# Side-chain edits in an antibody Fv against a bacterial YjbQ family protein

The site on this bacterial YjbQ family protein posed a problem of charge and flexibility. Its helical and loop segments were crowded with arginines and interspersed with aspartates, polar groups that are costly to strip of water unless a partner replaces their hydrogen bonds.

Target sequence: MESFTVDTPGRDGMVEITDRVAQAISRSARRGGVAQIFVMHTTAGLCVNENADPDVVHDLLKEFDRLFPWEQPFHRHAEGNTAAHAKAILTGNSIAVPLRRNGRLDLGTWQGIYLCEFDGPRTRTVKVVVLEEANDDKID

Starting Fv: VH: EVKLEESGGGLVQPGGSMKLSCAASGFKFSNYVIDWVRQSPEKGLEWVAEIDKSNGDIAIHYAESVKGRFTVSRDDSKSSVYLQMNSLRAEDTGIYYCSGDNFDYWGQGTLVTVSA VL: QVVLTQSPGIMSASPGEKVTITCSASSSAGAVYWFQQKPGTSPKLWIYSTSKLASGVPARFRGSGSGTSYSLTISRMEAEDAATYYCQQRLYTTYTFGGGTKLEIK

Predicted starting complex, target first:
């Protein structure tokens, strides 16, 4: 199991971590399987999304704010960050990314892995577990 | 028994072309990774290209030194991978290996000599 | 892209000596793979994922390292260990090998 941290620059943001995940899995993955990725927090999430046009990230953060305004009169949570908890639930805390037979992340051309910050700036911990498939391709 | 066998090497003039074959046996060809690696006294082992078939999807990558000149192809019905080498140069001289299953299996190699 | 530099290029060891071969990377490699090659034969995968021995590799071999610094160690040299050893990195879409270390028996 591999672990790394990400420093996030603002309250809301999406930080591409594809290369960090690739480096983390390179220490154990050399065949097909699954990379299970988990963020160790209740106010940050994970997703796979387009990494080619930064306007996608801008637009998505605005959509999240429209769905979950920072303040609502019914929020009772003492820390005042209920919107961040809701956004984190929406994106989820974990994703699974397939591995190719050569052990690389099996991502489409435009896909990146993002850590989604909803209550930053903070240091966030990400864990990666590789589940390697058995190598039974031999014919006896 | 997994076996990889290269063929098609020989003598060729600079600027010429040559096609190498890698025949696989004892190995399922439904999904696979095959790499071409060459060896010379000057450079030792040098990775050339990789073809990766994962869940029916093909990805091919080339070393920068051969990109645009070399092309990998396959014939899955013959359990074979090919390396088409064009615009050959003296520095392409070497023993060419095909290697399978993330470098776990290697063929015997085939010699390519590029010389006037 | 990631350049691997092996050291030494050639070395000799007597039976029973401890042998260490190093592989330095120009940037973090994630993991390193080692191959053994004897004259007139194809390379064989020897150590994978930095520290794991391939099938049939004697327990006297050990791989270690991280980041930019990796090594292959033989606890007690034997005559059959005389060979050329290559390190390899596979972090990105282009793989690279070190220049090799020729290990000779005295």

All structures and outcomes described here were computed, and none was measured. Residues marked VH or VL belong to the antibody, and all others to the target. Numbering is sequential along each chain. Each variant was compared with the parent sequence, the best design up to that point.

## 1. VH Asn102→Ser and VL Gly30→Asn

VH Asn102 hydrogen-bonded to the backbones of Arg30 and Arg101, while VL Gly30 grazed Ser26 and Arg27. The variant was predicted to impair binding severely and was dropped. VL Asn30 bonded to Ser26, but VH Ser102 held only Arg30, perhaps being too short to bridge both target loops.

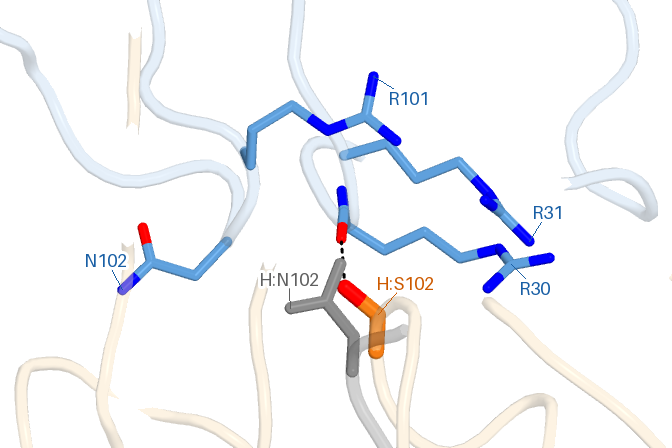
VH Asn102→Ser with Arg30, Arg31, Arg101 and Asn102, showing the old side chain in gray, the new in orange and target residues in blue. Only one of the repeated predictions is pictured each time, with dashes for its possible hydrogen bonds; the discussion ignores those that don't recur across predictions.

## 2. VH Tyr32→Phe and VH Asp52→Glu

VH Tyr32 had no steady target contact, whereas VH Asp52 formed a salt bridge and a backbone hydrogen bond with Arg100. This variant was more likely to bind, by the model, and became the parent sequence. VH Glu52 gave up the backbone bond, kept the bridge and also packed against Asn102. Its longer reach may have helped, although an indirect effect of VH Phe32 remained possible.

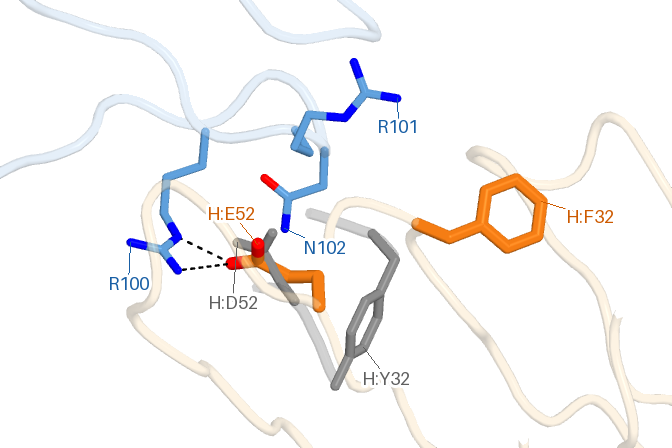
VH Asp52→Glu and VH Tyr32→Phe with Arg100, Arg101 and Asn102.

## 3. VH Asn102→Ile and VH Asp104→Trp

VH Asn102 linked the Arg30 and Arg101 backbones, and VH Asp104 paired with Arg30 and Arg31. The edits were predicted to impair binding and were discarded. VH Ile102 merely rested against the target's Asn102, and VH Trp104 found no steady partner. Hydrophobic bulk apparently could not replace the polar bonds.

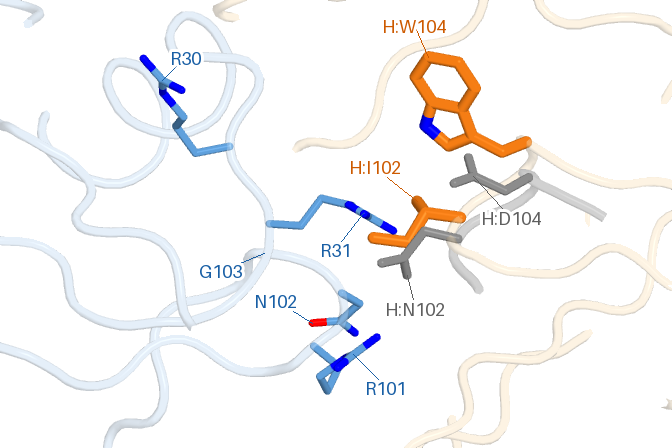
VH Asn102→Ile and VH Asp104→Trp with Arg30, Arg31, Arg101, Asn102 and Gly103.

## 4. VH Ser54→Gln and VL Ser49→Thr

VH Ser54 lay against Arg100 and bonded to the Arg101 backbone; VL Ser49 brushed Arg27, Ser28 and Arg30. By the model, the variant was less likely to bind, so the parent sequence stood. VL Thr49 packed against Arg27 and Ser28. VH Gln54 kept its bond but left Arg100, and VH Asp57 lost its backbone bond to that arginine, suggesting a disturbed CDR-H2 fit.

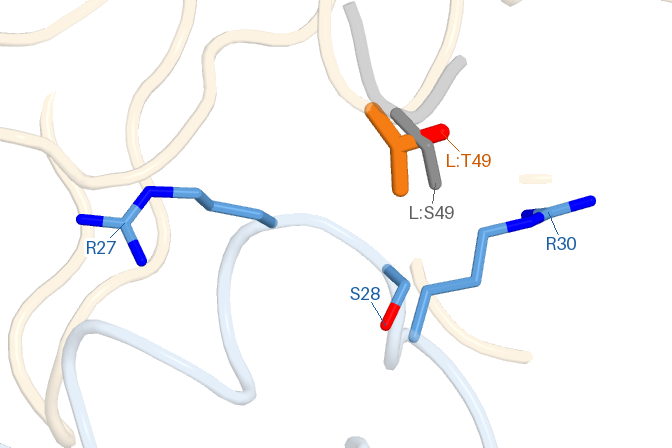
VL Ser49→Thr with Arg27, Ser28 and Arg30.

## 5. VH Glu52→Thr and VL Thr93→Trp

VH Glu52 was salt-bridged to Arg100, and VL Thr93 only skimmed Arg104. A large impairment of binding was predicted, and neither edit was kept. VH Thr52 offered Arg100 a neutral hydrogen bond. VL Trp93 packed against both arginines, but VL Tyr92 and VL Tyr95 lost Arg104. Lost charge, crowding or both could have been responsible.

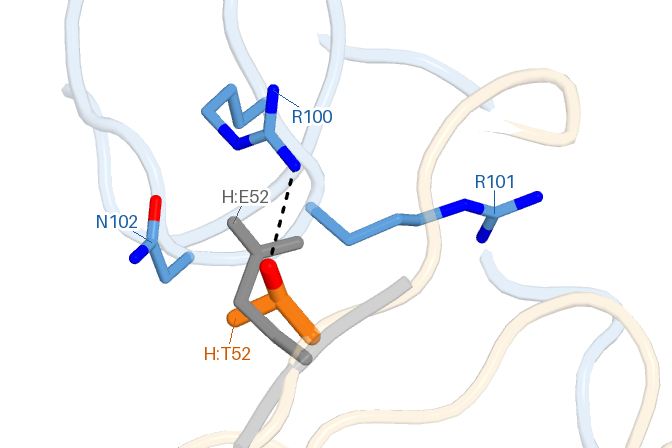
VH Glu52→Thr with Arg100, Arg101 and Asn102.

## 6. VH Glu52→Asp and VL Tyr92→Leu

Besides its salt bridge, VH Glu52 packed against Arg100 and Asn102. VL Tyr92 bonded to Arg104 through its own backbone. The pair was predicted to impair binding and was set aside. VL Leu92 preserved that bond, while VH Asp52 kept only the bridge, consistent with glutamate's extra length being useful.

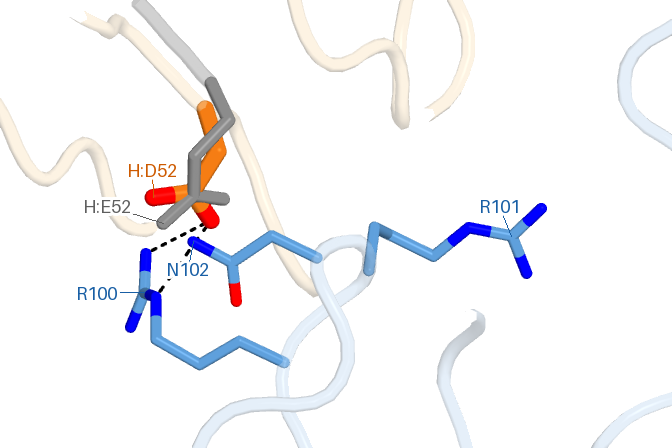
VH Glu52→Asp with Arg100, Arg101 and Asn102.

## 7. VH Glu50→Asn and VL Tyr33→Asn

VH Glu50 hydrogen-bonded to Asn102, and VL Tyr33 lay against Arg30. The model made this variant far less likely to bind, and it was abandoned. VH Asn50 scarcely reached Asn102, and VL Asn33 had no steady contact. Both replacements were probably too short.

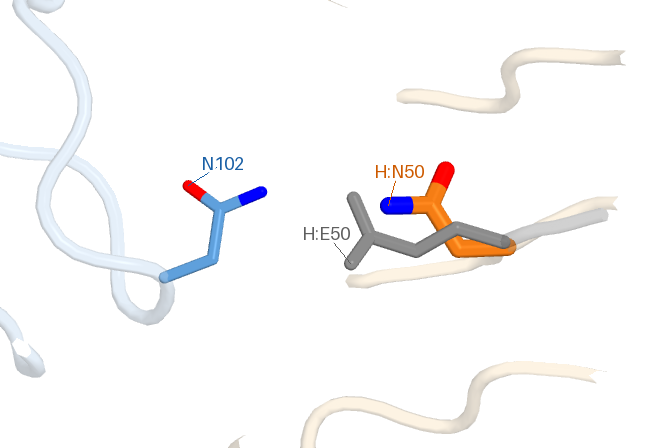
VH Glu50→Asn with the target's Asn102.

## 8. VH Phe27→Ser and VH Ser54→Asp

VH Phe27 lightly touched Asp137, Lys138 and Ile139, while VH Ser54 contacted Arg100 and Arg101. The edits were predicted to impair binding greatly and were rejected. No reliable bound structure emerged, so contacts could not explain the result. A phenylalanine here often supports CDR-H1, and its removal may have loosened the loop.

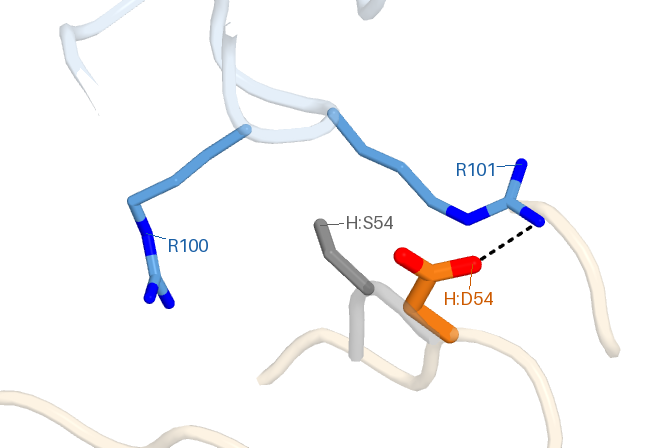
VH Ser54→Asp with Arg100 and Arg101.

## 9. VH Phe103→Tyr and VL Ser49→Asn

VH Phe103 made no steady target contact, and VL Ser49 made only glancing ones with Arg27, Ser28 and Arg30. Binding was predicted to improve, and both edits were carried forward. VL Asn49 packed against Arg27 and bonded to the Ala29 backbone, while the backbones of VL Gly30 and VL Ala31 gained bonds to Ser26. The amide may have seated VL against the helix end, though VH Tyr103, still without a steady contact, could have contributed.

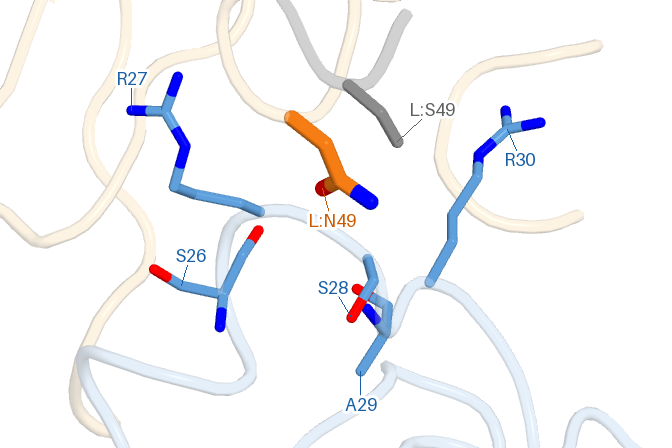
VL Ser49→Asn with Ser26, Arg27, Ser28, Ala29 and Arg30.

## 10. VH Asp57→Gly and VL Leu91→Met

VH Asp57 held Arg100 by a salt bridge and a backbone bond, despite lying near Asp106. VL Leu91 packed against Ala22 and Gln23. The variant was much less likely to bind, by the model, and was not retained. Its binding mode was too uncertain to interpret, although losing a counter-charge for Arg100 was a plausible cause.

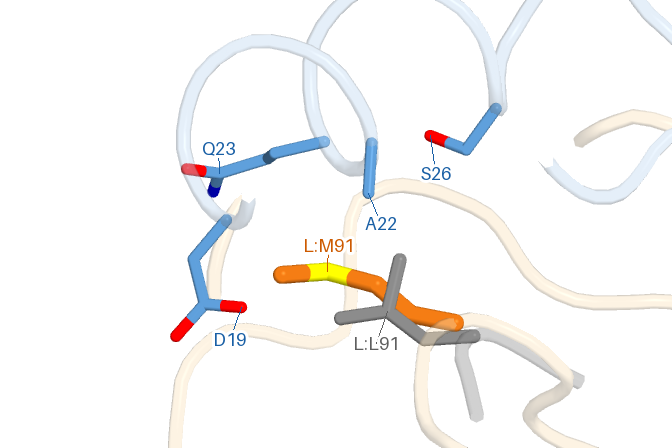
VL Leu91→Met with Asp19, Ala22, Gln23 and Ser26.

## 11. VL Asn49→Ser and VL Tyr92→Met

VL Asn49 contacted Arg27 and the Ala29 backbone; VL Tyr92 packed against Asp19 and bonded to Arg104. These edits were predicted to impair binding, leaving the parent sequence in place. The Ala29 bond, the CDR-L1 bonds to Ser26 and the Asp19 packing all disappeared. This fitted a role for the asparagine without separating it from that of the tyrosine.

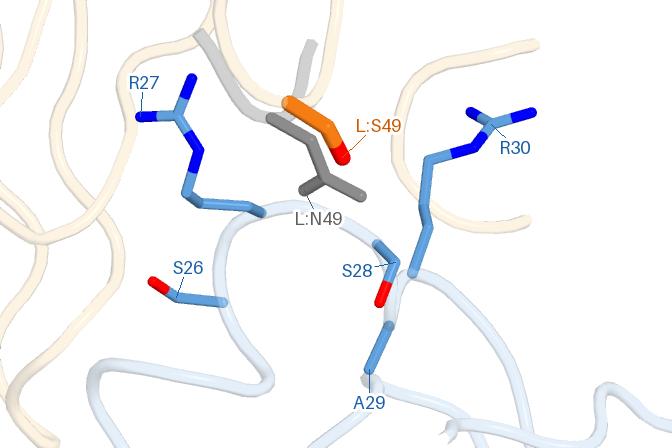
VL Asn49→Ser with Ser26, Arg27, Ser28, Ala29 and Arg30.

## 12. VH Ser30→Lys and VL Thr94→Pro

Neither VH Ser30 nor VL Thr94 touched the target steadily. The variant was predicted to improve binding and became the parent sequence. The new residues also lacked steady contacts, but CDR-L3 changed its grip: the backbone bond to Arg104 passed from VL Tyr92 to VL Leu91, and VL Tyr92 bonded to Gln23. Proline may have reshaped the loop, though its effect was not isolated.

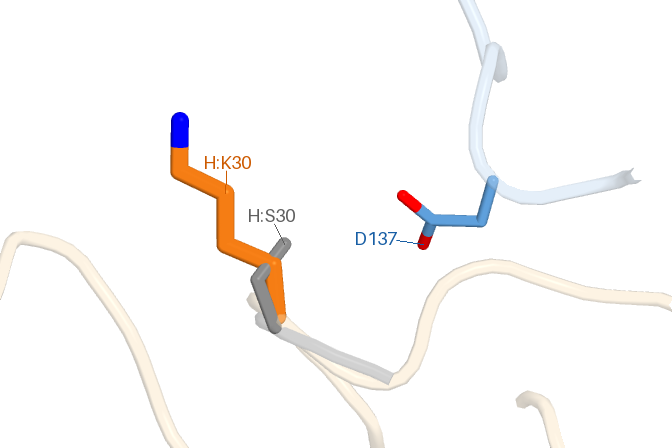
VH Ser30→Lys with Asp137.

## 13. VH Asn31→Asp and VL Thr93→Asp

VH Asn31 packed against Arg101, and VL Thr93 lay at the fringe of Arg104. Predicted binding was essentially unchanged, and the edits were not adopted. VL Asp93 formed a salt bridge with Arg104, VH Asp31 still only packed, and VH Tyr105 lost its bond to Lys138. The new bridge may have barely repaid its desolvation cost.

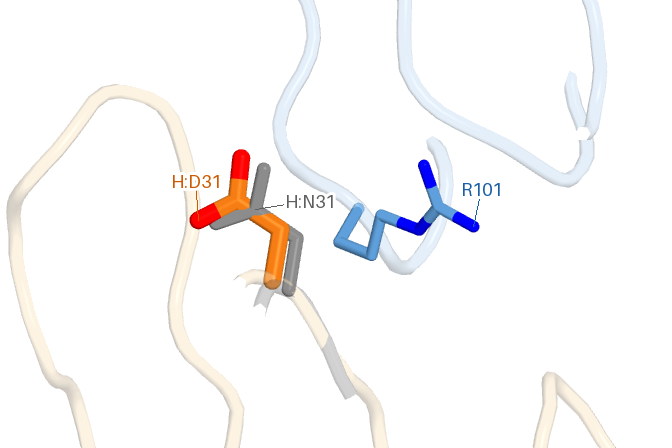
VH Asn31→Asp with Arg101.

## 14. VH Ile58→Tyr and VH Tyr103→Leu

VH Ile58 grazed Arg100, and VH Tyr103 grazed Arg30. By the model, this variant was less likely to bind, and it was dropped. Neither replacement made a steady contact, while VH Asn31, VH Glu52 and VH Ser54 lost interactions with Arg100 or Arg101. The edited positions may therefore have supported the contacting loops.

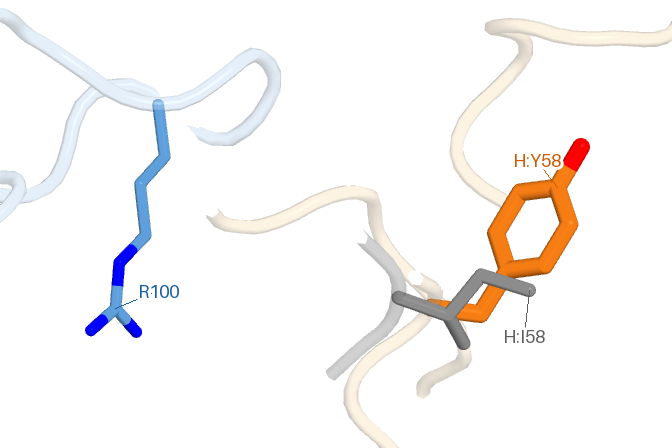
VH Ile58→Tyr with Arg100.

## 15. VH Gly26→Thr and VH Phe27→Leu

VH Gly26 shared a backbone-to-backbone hydrogen bond with Ile139, and VH Phe27 skimmed the same C-terminal stretch. The edits were predicted to leave binding about the same, so the parent sequence remained. VH Thr26 kept the bond and VH Leu27 packed against Asp137. Leucine perhaps supplied hydrophobic support that serine had lacked in variant 8.

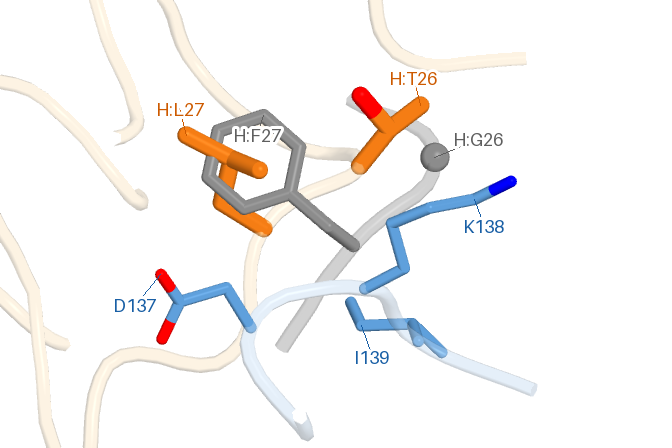
VH Phe27→Leu and VH Gly26→Thr with Asp137, Lys138 and Ile139.

## 16. VH Gly26→Arg and VL Ala31→Pro

VH Gly26 bonded to Ile139, while VL Ala31 bonded to Ser26 through its backbone and packed against Ser26 and Arg27. The variant was predicted to impair binding sharply and was discarded. VH Arg26 lost the Ile139 bond, and both CDR-L1 bonds to Ser26 vanished. Proline's lack of a backbone NH, or arginine's charge near Lys138, may have been to blame.

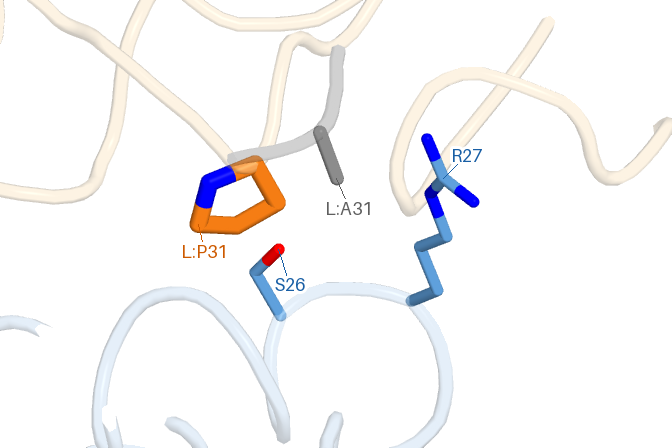
VL Ala31→Pro with Ser26 and Arg27.

## Final design and site preferences

Variant 12 was the best overall. It carried VH Ser30→Lys, VH Tyr32→Phe, VH Asp52→Glu, VH Phe103→Tyr, VL Ser49→Asn and VL Thr94→Pro. It had a confidently modelled interface and was far more likely to bind than the starting Fv, by the model.

Final Fv: VH: EVKLEESGGGLVQPGGSMKLSCAASGFKFKNFVIDWVRQSPEKGLEWVAEIEKSNGDIAIHYAESVKGRFTVSRDDSKSSVYLQMNSLRAEDTGIYYCSGDNYDYWGQGTLVTVSA VL: QVVLTQSPGIMSASPGEKVTITCSASSSAGAVYWFQQKPGTSPKLWIYNTSKLASGVPARFRGSGSGTSYSLTISRMEAEDAATYYCQQRLYTPYTFGGGTKLEIK

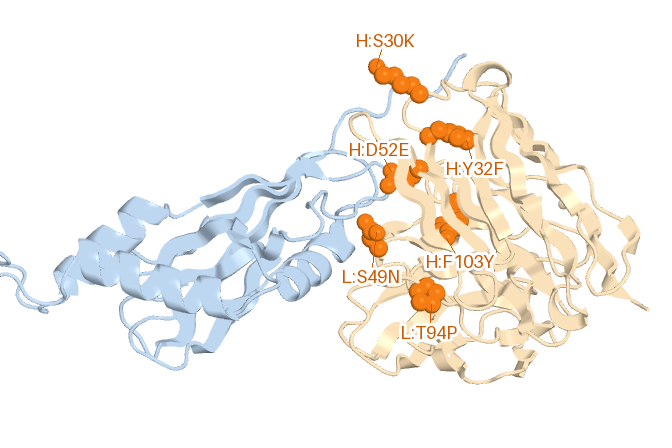
The final complex, with the target in pale blue, the Fv in pale orange and side chains that differ from the start as orange spheres.

Because edits came in pairs, preferences at single positions remained inferences. The predictions favored carboxylates facing the central arginines: VH Glu52 and VH Asp57 at Arg100, and VH Asp101 and VH Asp104 at the Arg30–Arg31 pair. They also favored polar side chains of suitable length, with VH Glu50 reaching Asn102, VH Asn102 bridging the Arg30 and Arg101 backbones, and a small VH Ser54 beside Arg101.

Along the target helix, they favored VL Asn49 at Arg27, VL Gly30 and VL Ala31 bonding to Ser26, and VL Leu91 and VL Tyr92 covering Asp19, Ala22 and Gln23. Backbone bonds from VH Gly26 and VH Lys28 held the target's C-terminal stretch.

The predictions disfavored removing established salt bridges, shortening hydrogen-bonding side chains, replacing them with hydrophobic bulk, and placing proline where the backbone bonded to the target. Extra acidic residues beside Arg101 and Arg104 brought no predicted gain.